# Mutating a minibinder against archaeal ribosomal protein uS8

The target is small ribosomal subunit protein uS8 from Archaea: MQHDTLSDALSSINNAARQGKTHAMISPTSDLVKNVLIQLQQLGYIGVFELVEDGQGGKFKVEVKPQINECQPIKPNFAVGNDEFEKWAKRYLPAQGFGEILVTTSQGVMTHSKARKEDVGGKLLGYVY

The starting binder has 91 residues: GLKYDEKLVEKLLKKKLKKFLKKYKDFKIVPVENYPNVVEVLFPGKTIYILLSKELFALEEDFKNKENRDKIIEKQAKVIKEKIKEWRKSR

Computed backbone of the complex, before any changes:
Amino acid sequence: MQHDTLSDALSSINNAARQGKTHAMISPTSDLVKNVLIQLQQLGYIGVFELVEDGQGGKFKVEVKPQINECQPIKPNFAVGNDEFEKWAKRYLPAQGFGEILVTTSQGVMTHSKARKEDVGGKLLGYVY
Amino acid sequence: GLKYDEKLVEKLLKKKLKKFLKKYKDFKIVPVENYPNVVEVLFPGKTIYILLSKELFALEEDFKNKENRDKIIEKQAKVIKEKIKEWRKSR
């Protein structure tokens, strides 16, 4: 259930940030969710996150940073070419150069900024700013 | 992008951190596939994900030169120690 699980994960992070909480709990886990969390960590929106193995697919405990203004899934997961990212950035992000769209590509999950640099397209997963 | 020997990095980091994490005899530290500036630190029943300094992977020659590599590994071990200390306090 990759798409439903990821949408729930991004919403949980967004809700925790809006409520001023320091952590979000995410279950169930998946490789897609893990890879998106890694992107958010690299961007500075989350801190250390922990996988707690519980015999039932695990839980992520995620340190949420106050830098998150909005973190949301994008549905449907539109397929976009490497030359279409600016259009989608203008739609979801508040200003040029502010925030990132998360994209799954043949080279893995990355930001739209990196996808443009690598000249790859992909499917939109969500955004954060 | 920069590539390096992940097994060697794990070995060197584990050696530097063994005393710090002595009660976790079976711990393992690995770079995350495709995201090498993030490492998994595995303990029984849990794994934590830590962002390392991006400078560790800036130049291929830094990894190939033993003196430069040892300095970078020492710096990253300190980052890992600090992040684990913070994580323990927030539990």
């Amino acid at each position: 259930m990759q798409h439903d699980t990821l949408s729930d994960a991004l919403s949980s992070i967004n809700n925790a940030a809006r409520q001023g909480k320091t952590h979000a709990m995410i279950s169930p886990t998946s490789d897609l969710v893990k890879n998106v969390l890694i992107q958010l960590q690299q961007l500075g929106y989350i801190g250390v996150f922990e996988l707690v193995e519980d015999g039932q697919g695990g839980k992520f405990k995620v340190e949420v940073k106050p830098q998150i203004n909005e973190c949301q899934p994008i549905k449907p997961n539109f397929a976009v070419g490497n030359d279409e990212f600016e259009k989608w950035a203008k739609r979801y992000l508040p200003a040029q150069g502010f925030g990132e769209i998360l994209v799954t590509t043949s080279q893995g999950v990355m930001t739209h900024s990196k996808a443009r640099k690598e000249d790859v397209g992909g499917k939109l997963l969500g955004y954060v700013y | 992008g920069l590539k390096y020997d992940e097994k060697l990095v794990e070995k060197l980091l584990k050696k530097k951190l063994k005393k710090f994490l002595k009660k976790y005899k079976d711990f393992k530290i690995v770079p995350v596939e495709n995201y090498p500036n993030v490492v998994e630190v595995l303990f029984p029943g849990k794994t934590i994900y830590i962002l390392l300094s991006k400078e560790l992977f800036a130049l291929e020659e830094d990894f190939k030169n033993k003196e430069n590599r040892d300095k970078i590994i020492e710096k990253q071990a300190k980052v890992i120690k600090e992040k684990i200390k913070e994580w323990r306090k927030s539990r």

The site centres on an exposed target strand. Binder G45, T47 and Y49, running from a loop into strand 3, pair backbone to backbone with target E53, L51 and F49. On one flank, binder strand 2 meets the target helix carrying I38 and Q42. On the other, binder helix 2 reaches target V48 and E50.

Every structure and binding effect described here is computed, not measured. Each trial mutates the best design so far, called the incumbent.

## 1. Y49→F + K83→M

This pair comes out behind in the prediction. In the incumbent, binder Y49 rests against target K34 and F49, and binder K83 against target V48. The variant loses a hydroxyl and a positive charge and has no reliable placement, but this trial cannot separate the two effects.

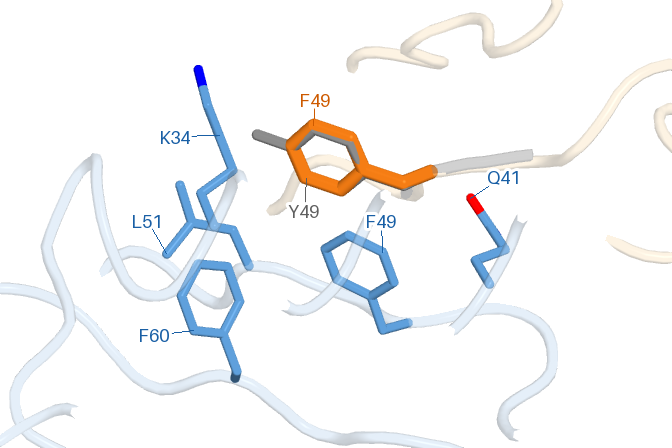
Binder Y49→F, with the old side chain gray and the new one orange, among target residues in blue, including K34, Q41 and F49. Throughout, dashed lines are the polar contacts of just the one model drawn; the text goes by what most predictions agree on, which may be fewer bonds.

## 2. I48→K

The lysine variant falls behind in the prediction. Binder I48 lies against target E50, so a salt bridge might seem within reach, yet no convincing complex forms. The position probably needs isoleucine's compact, strand-favoring hydrocarbon more than a complementary charge.

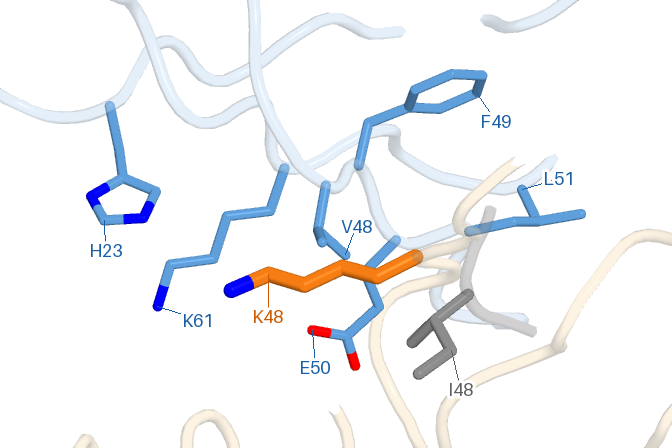
Binder I48→K, laid onto the incumbent's pose, near target V48, F49 and E50.

## 3. Y49→F

Alone, this mutation also comes out behind in the prediction, with the binding mode left uncertain. Phenylalanine could in principle keep both the ring packing and the backbone hydrogen bonds to target Q41 and F49. The hydroxyl appears to matter, although the contacts do not show why.

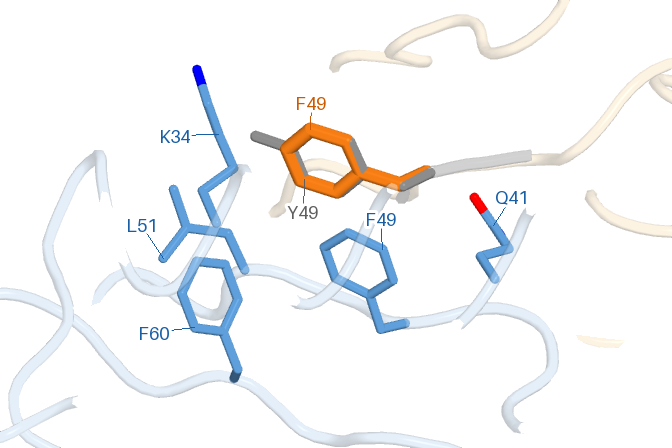
Binder Y49→F beside target K34, Q41, F49, L51 and F60.

## 4. V38→Y

The prediction puts tyrosine behind the incumbent. Binder V38, on strand 2, sits against target Q42, whereas the variant cannot be placed with confidence. A large ring may not fit between the binder's sheet and the target helix.

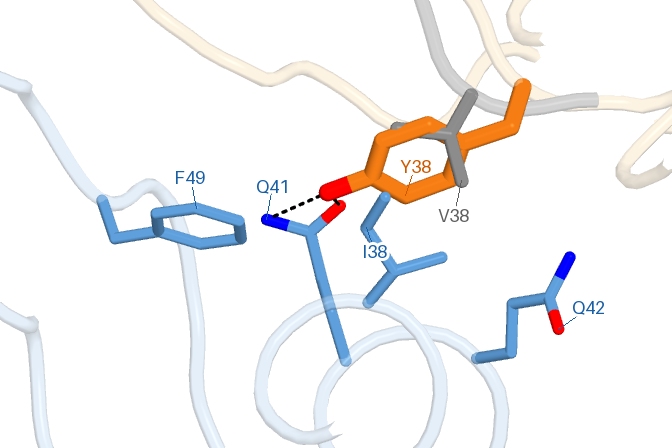
Binder V38→Y with target I38, Q41, Q42 and F49.

## 5. N37→L

Leucine comes out about level in the prediction and is not kept. It cannot make the hydrogen bond from binder N37 to target Q42, and binder Y35 also leaves target N35 and I38. New contacts may compensate: binder N34 reaches target V109 and M110, and binder W87 reaches target V48.

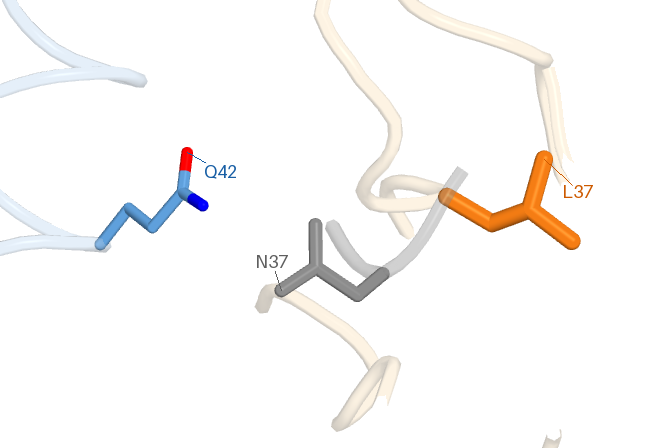
Binder N37→L next to target Q42.

## 6. Y35→L + L51→Q

Together these land behind in the prediction. Binder Y35 had covered target N35 and I38, and binder L51 had leaned on target Q41 and Q42. The variant has no dependable pose, which could reflect the lost ring, the more polar strand 3, or both.

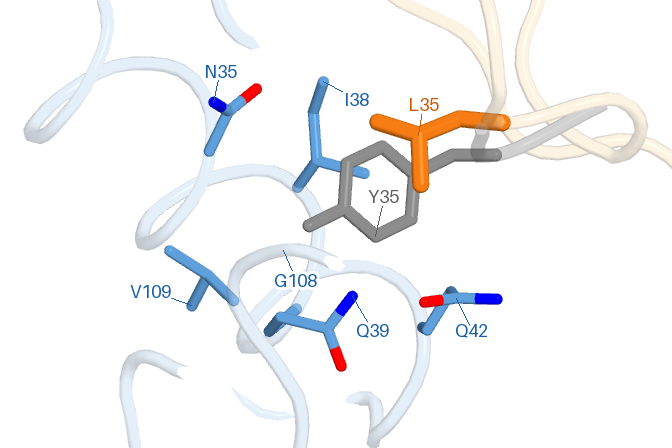
Binder Y35→L near target N35, I38, Q39 and Q42.

## 7. I50→F

Phenylalanine ends up behind in the prediction. Binder I50, on strand 3, only grazes target Q41, but enlarging it leaves the docking uncertain. The ring may crowd the interface or the binder's own core, since light contact need not mean spare room.

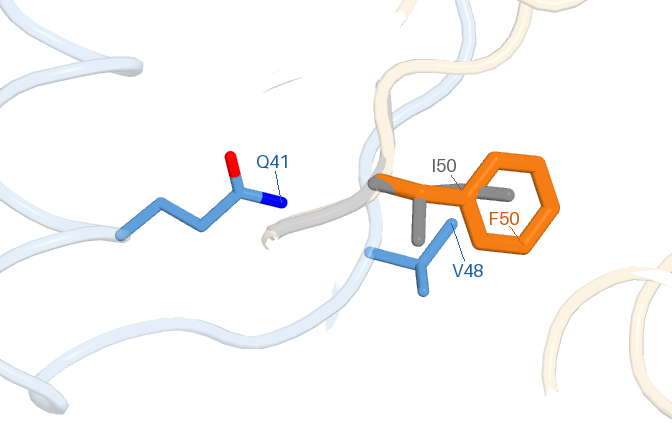
Binder I50→F with target Q41 and V48.

## 8. V9→A

Alanine comes out ahead in the prediction and is carried forward. Neither side chain at this helix 1 position holds a target contact. Elsewhere, binder K46 gains packing against target E50, and binder W87 against target H23 and V48. A smaller residue may let the binder settle differently against the target strand.

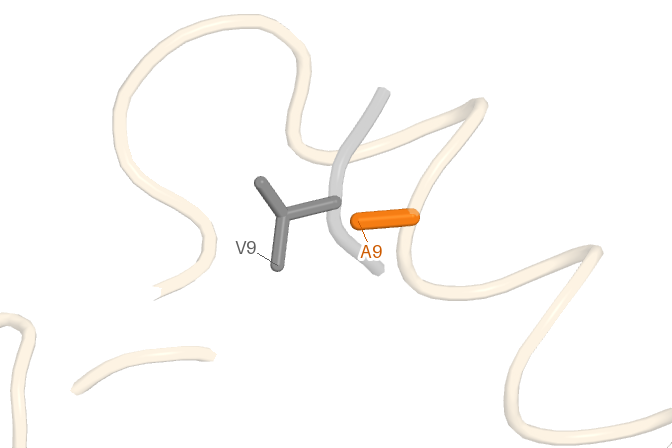
Binder V9→A, with no target residue close enough to draw.

## 9. K46→H + W87→D

This variant drops far behind in the prediction. Binder K46 had touched target E50, while binder W87 spread over target H23, V48, E50 and K61 and hydrogen-bonded to E50. No credible complex remains. Replacing a broad indole with a small acid beside a glutamate is a plausible cause, though the histidine may contribute.

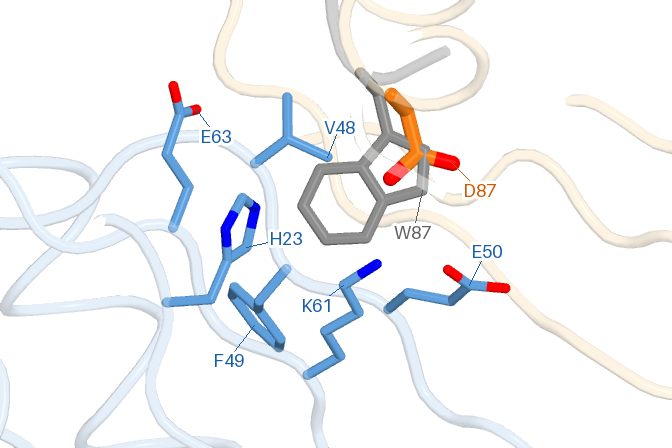
Binder W87→D facing target H23, V48, E50 and K61.

## 10. E40→Q + Y49→N

The prediction leaves this pair far behind. Binder E40 only brushes target K34, whereas binder Y49 lays its ring against target K34 and F49. Asparagine cannot supply that surface, which may explain why the variant finds no clear pose, but the lost charge at position 40 is not tested separately.

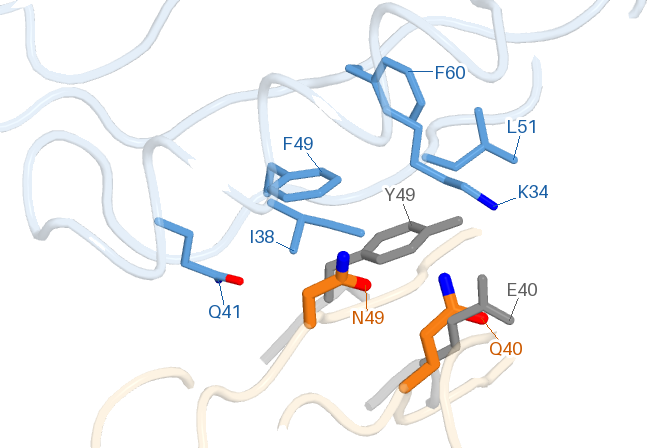
Binder E40→Q + Y49→N near target K34, I38, Q41 and F49.

## 11. L51→F + I80→L

These two move ahead in the prediction, and both join the incumbent. Binder F51 lies on target Q41 and Q42 as leucine did, while position 80 in helix 2 still has no lasting target contact. Binder I48 and I50 now pack against target V48. In exchange, binder N37 loses its hydrogen bond to target Q42, and binder W87 leaves target H23 and K61. Better hydrophobic packing along strand 3 may outweigh those losses, though neither mutation can be credited alone.

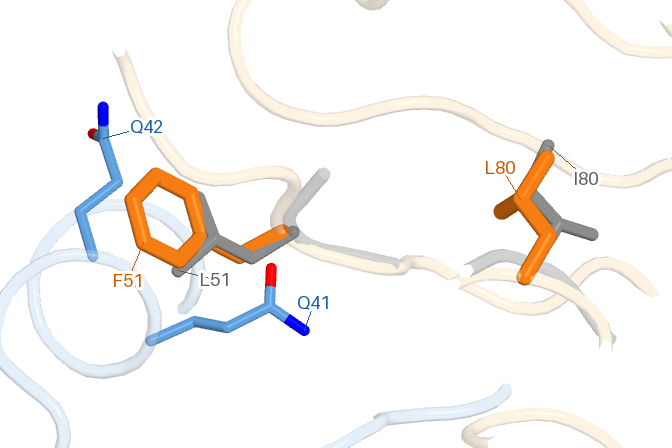
Binder L51→F + I80→L with target Q41 and Q42.

## 12. I48→K

On the new incumbent, lysine comes out far behind in the prediction. Binder I48 now touches target V48 as well as E50, and the variant again lacks a trustworthy placement. The larger setback fits the idea that this position has become more important for nonpolar packing.

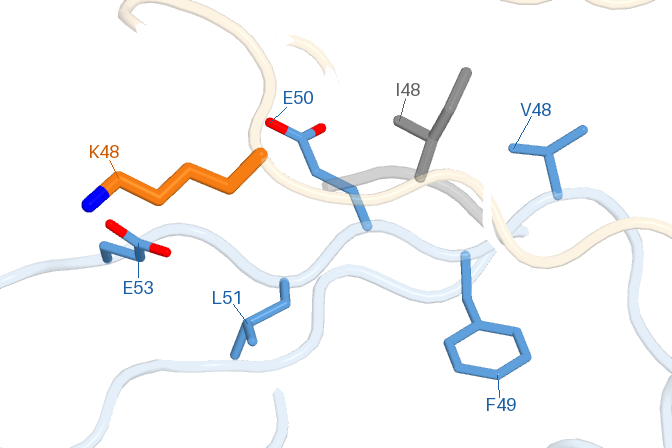
Binder I48→K, overlaid on the incumbent's pose, beside target V48, F49 and E50.

## 13. L59→E + N65→S

The result is roughly a tie in the prediction, so the incumbent stays. Neither binder loop position engages the target consistently, before or after. The backbone of binder R91 gains a hydrogen bond to target K61, with no evident benefit.

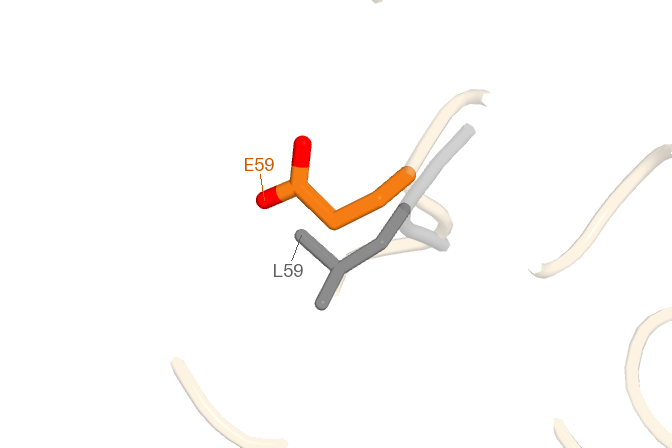
Binder L59→E, with no target residue within drawing range.

## 14. G45→F

Phenylalanine here falls far behind in the prediction. The backbone hydrogen bond to target E53 survives, but binder V32 loses target I38, and binder I50 and W87 both lose target V48. Glycine allows backbone angles that other residues resist, so a strained loop may be shifting the wider interface.

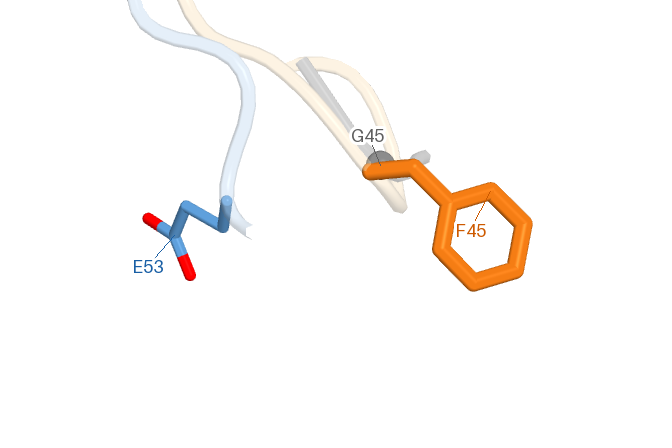
Binder G45→F beside target E53.

## 15. P36→G + K78→E

This pair comes out far ahead in the prediction and becomes the incumbent. Neither position, in strand 2 and helix 2 respectively, has a steady target contact before or after. The interface changes beside position 36: binder N34 now packs against target K114 and hydrogen-bonds to it through its own backbone. Binder Y35 gains target Q39 while giving up target N35, I38 and V109.

Replacing rigid proline with glycine plausibly lets this segment reseat itself. The charge reversal at position 78 could also help, and the trial does not separate them.

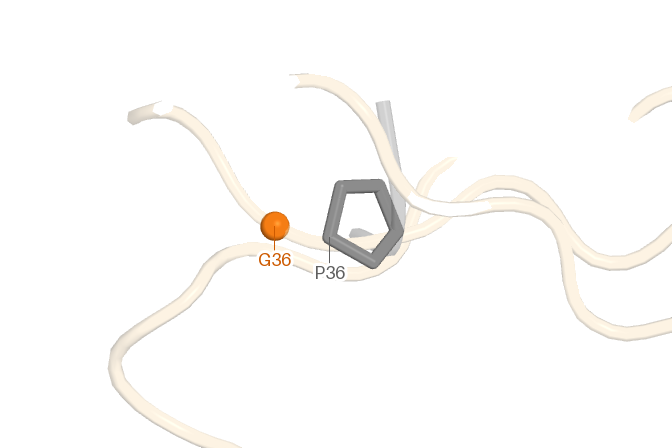
Binder P36→G, with no target residue near enough to show.

## 16. S90→K

Lysine finishes behind in the prediction. Binder S90, at the end of helix 2, sits against target E63, and lysine keeps that contact while adding a salt bridge. The contacts therefore do not explain the result. An exposed ion pair may simply not repay the cost of ordering a long side chain.

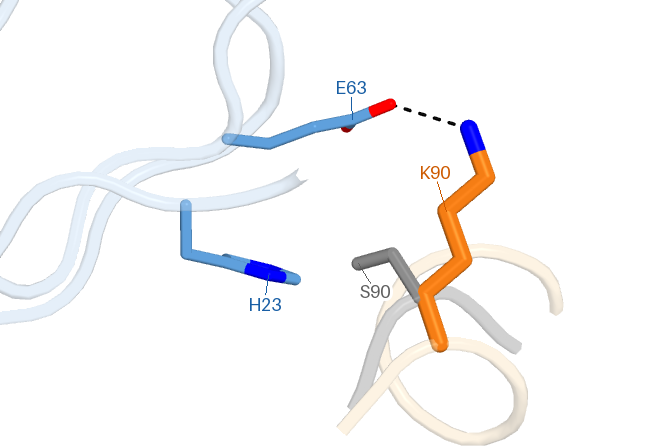
Binder S90→K with target H23 and E63.

## 17. G45→N + E86→Q

In the prediction, this combination trails far behind. Binder N45 only skims target L51 and E53, without glycine's backbone hydrogen bond, and neutral Q86 loses the salt bridge to target K65. Binder Y35 also loses a hydrogen bond to target T111, and binder S90 parts from target E63. Binder K54 moves away from the like charge of target K114, apparently too little relief. Either mutation could be responsible, though trial 14 also points to a need for glycine.

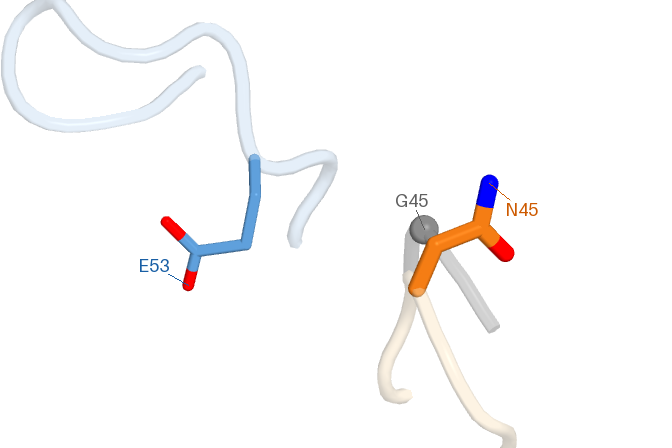
Binder G45→N next to target E53.

## 18. Y35→R + R91→Q

The variant comes out behind in the prediction. Binder Y35 had nestled among target Q39, Q42, M110 and K114 and hydrogen-bonded to T111, but arginine keeps only Q42. Binder N34 also loses target K114, and binder I48 loses target V48.

There are gains: terminal binder Q91 hydrogen-bonds to target E50, where R91 had only grazed target H23 and K61. Binder E33 reaches target T111 and K114, and binder V32 meets target Q42. These seem not to replace the tyrosine's fit, although neither mutation is isolated.

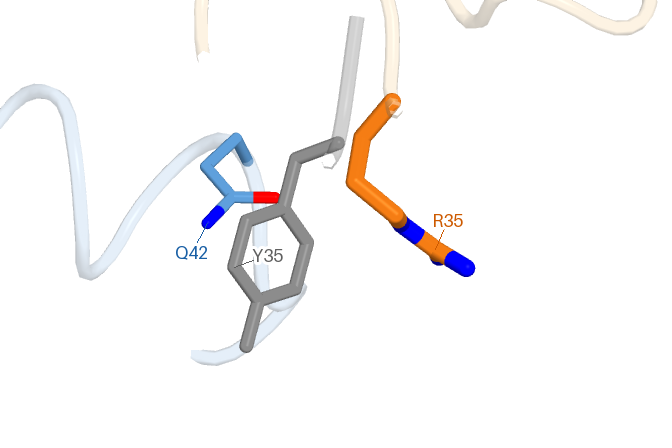
Binder Y35→R near target Q42, with the old binder laid onto the new pose.

## 19. K46→L + W87→L

The double leucine variant lands far behind in the prediction. Binder K46 only brushes the target strand, while binder W87 covers target V48 and E50 and hydrogen-bonds to E50. The variant has no reliable pose. As in trial 9, losing the indole is the likelier cause, but position 46 changes both times.

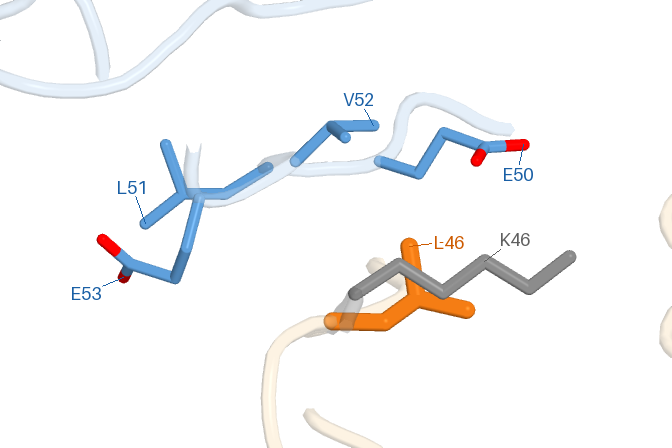
Binder K46→L alongside target E50, L51, V52 and E53.

## The resulting design and what the target wants

The best design comes from trial 15. It carries V9→A + P36→G + L51→F + K78→E + I80→L and comes out far ahead of the start in the prediction, with a confidently modelled interface.

Its sequence is: GLKYDEKLAEKLLKKKLKKFLKKYKDFKIVPVENYGNVVEVLFPGKTIYIFLSKELFALEEDFKNKENRDKIIEKQAEVLKEKIKEWRKSR

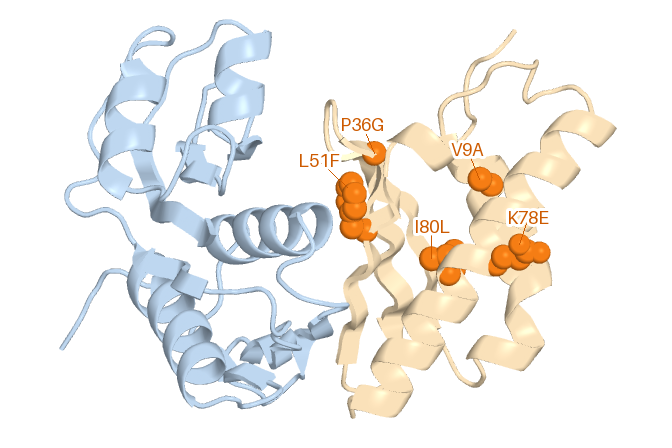
The whole final complex, with the target pale blue, the binder pale orange and side chains that differ from the start as orange spheres.

The predictions favor a binder that pairs with the target strand through G45, T47 and Y49, with glycine at 45 and tyrosine at 49. They favor isoleucines at binder 48 and 50 over target V48, and a hydrophobic residue such as F51 against target Q41 and Q42.

On the flanks, the favored design has a compact V38, an aromatic, hydrogen-bonding Y35 near target M110 and T111, and W87 over target V48 and E50. Binder E86 supplies an acid for target K65. Support for binder positions 35, 51, 86 and 87 comes from paired mutations, so it is less certain.

The predictions argue against lysine at binder 48 or 90, even with a target glutamate nearby, and against bulky rings at 38, 45 or 50. They also reward some changes without direct target contact, namely alanine at 9 and glycine at 36 together with glutamate at 78, which probably help the contacting residues sit better.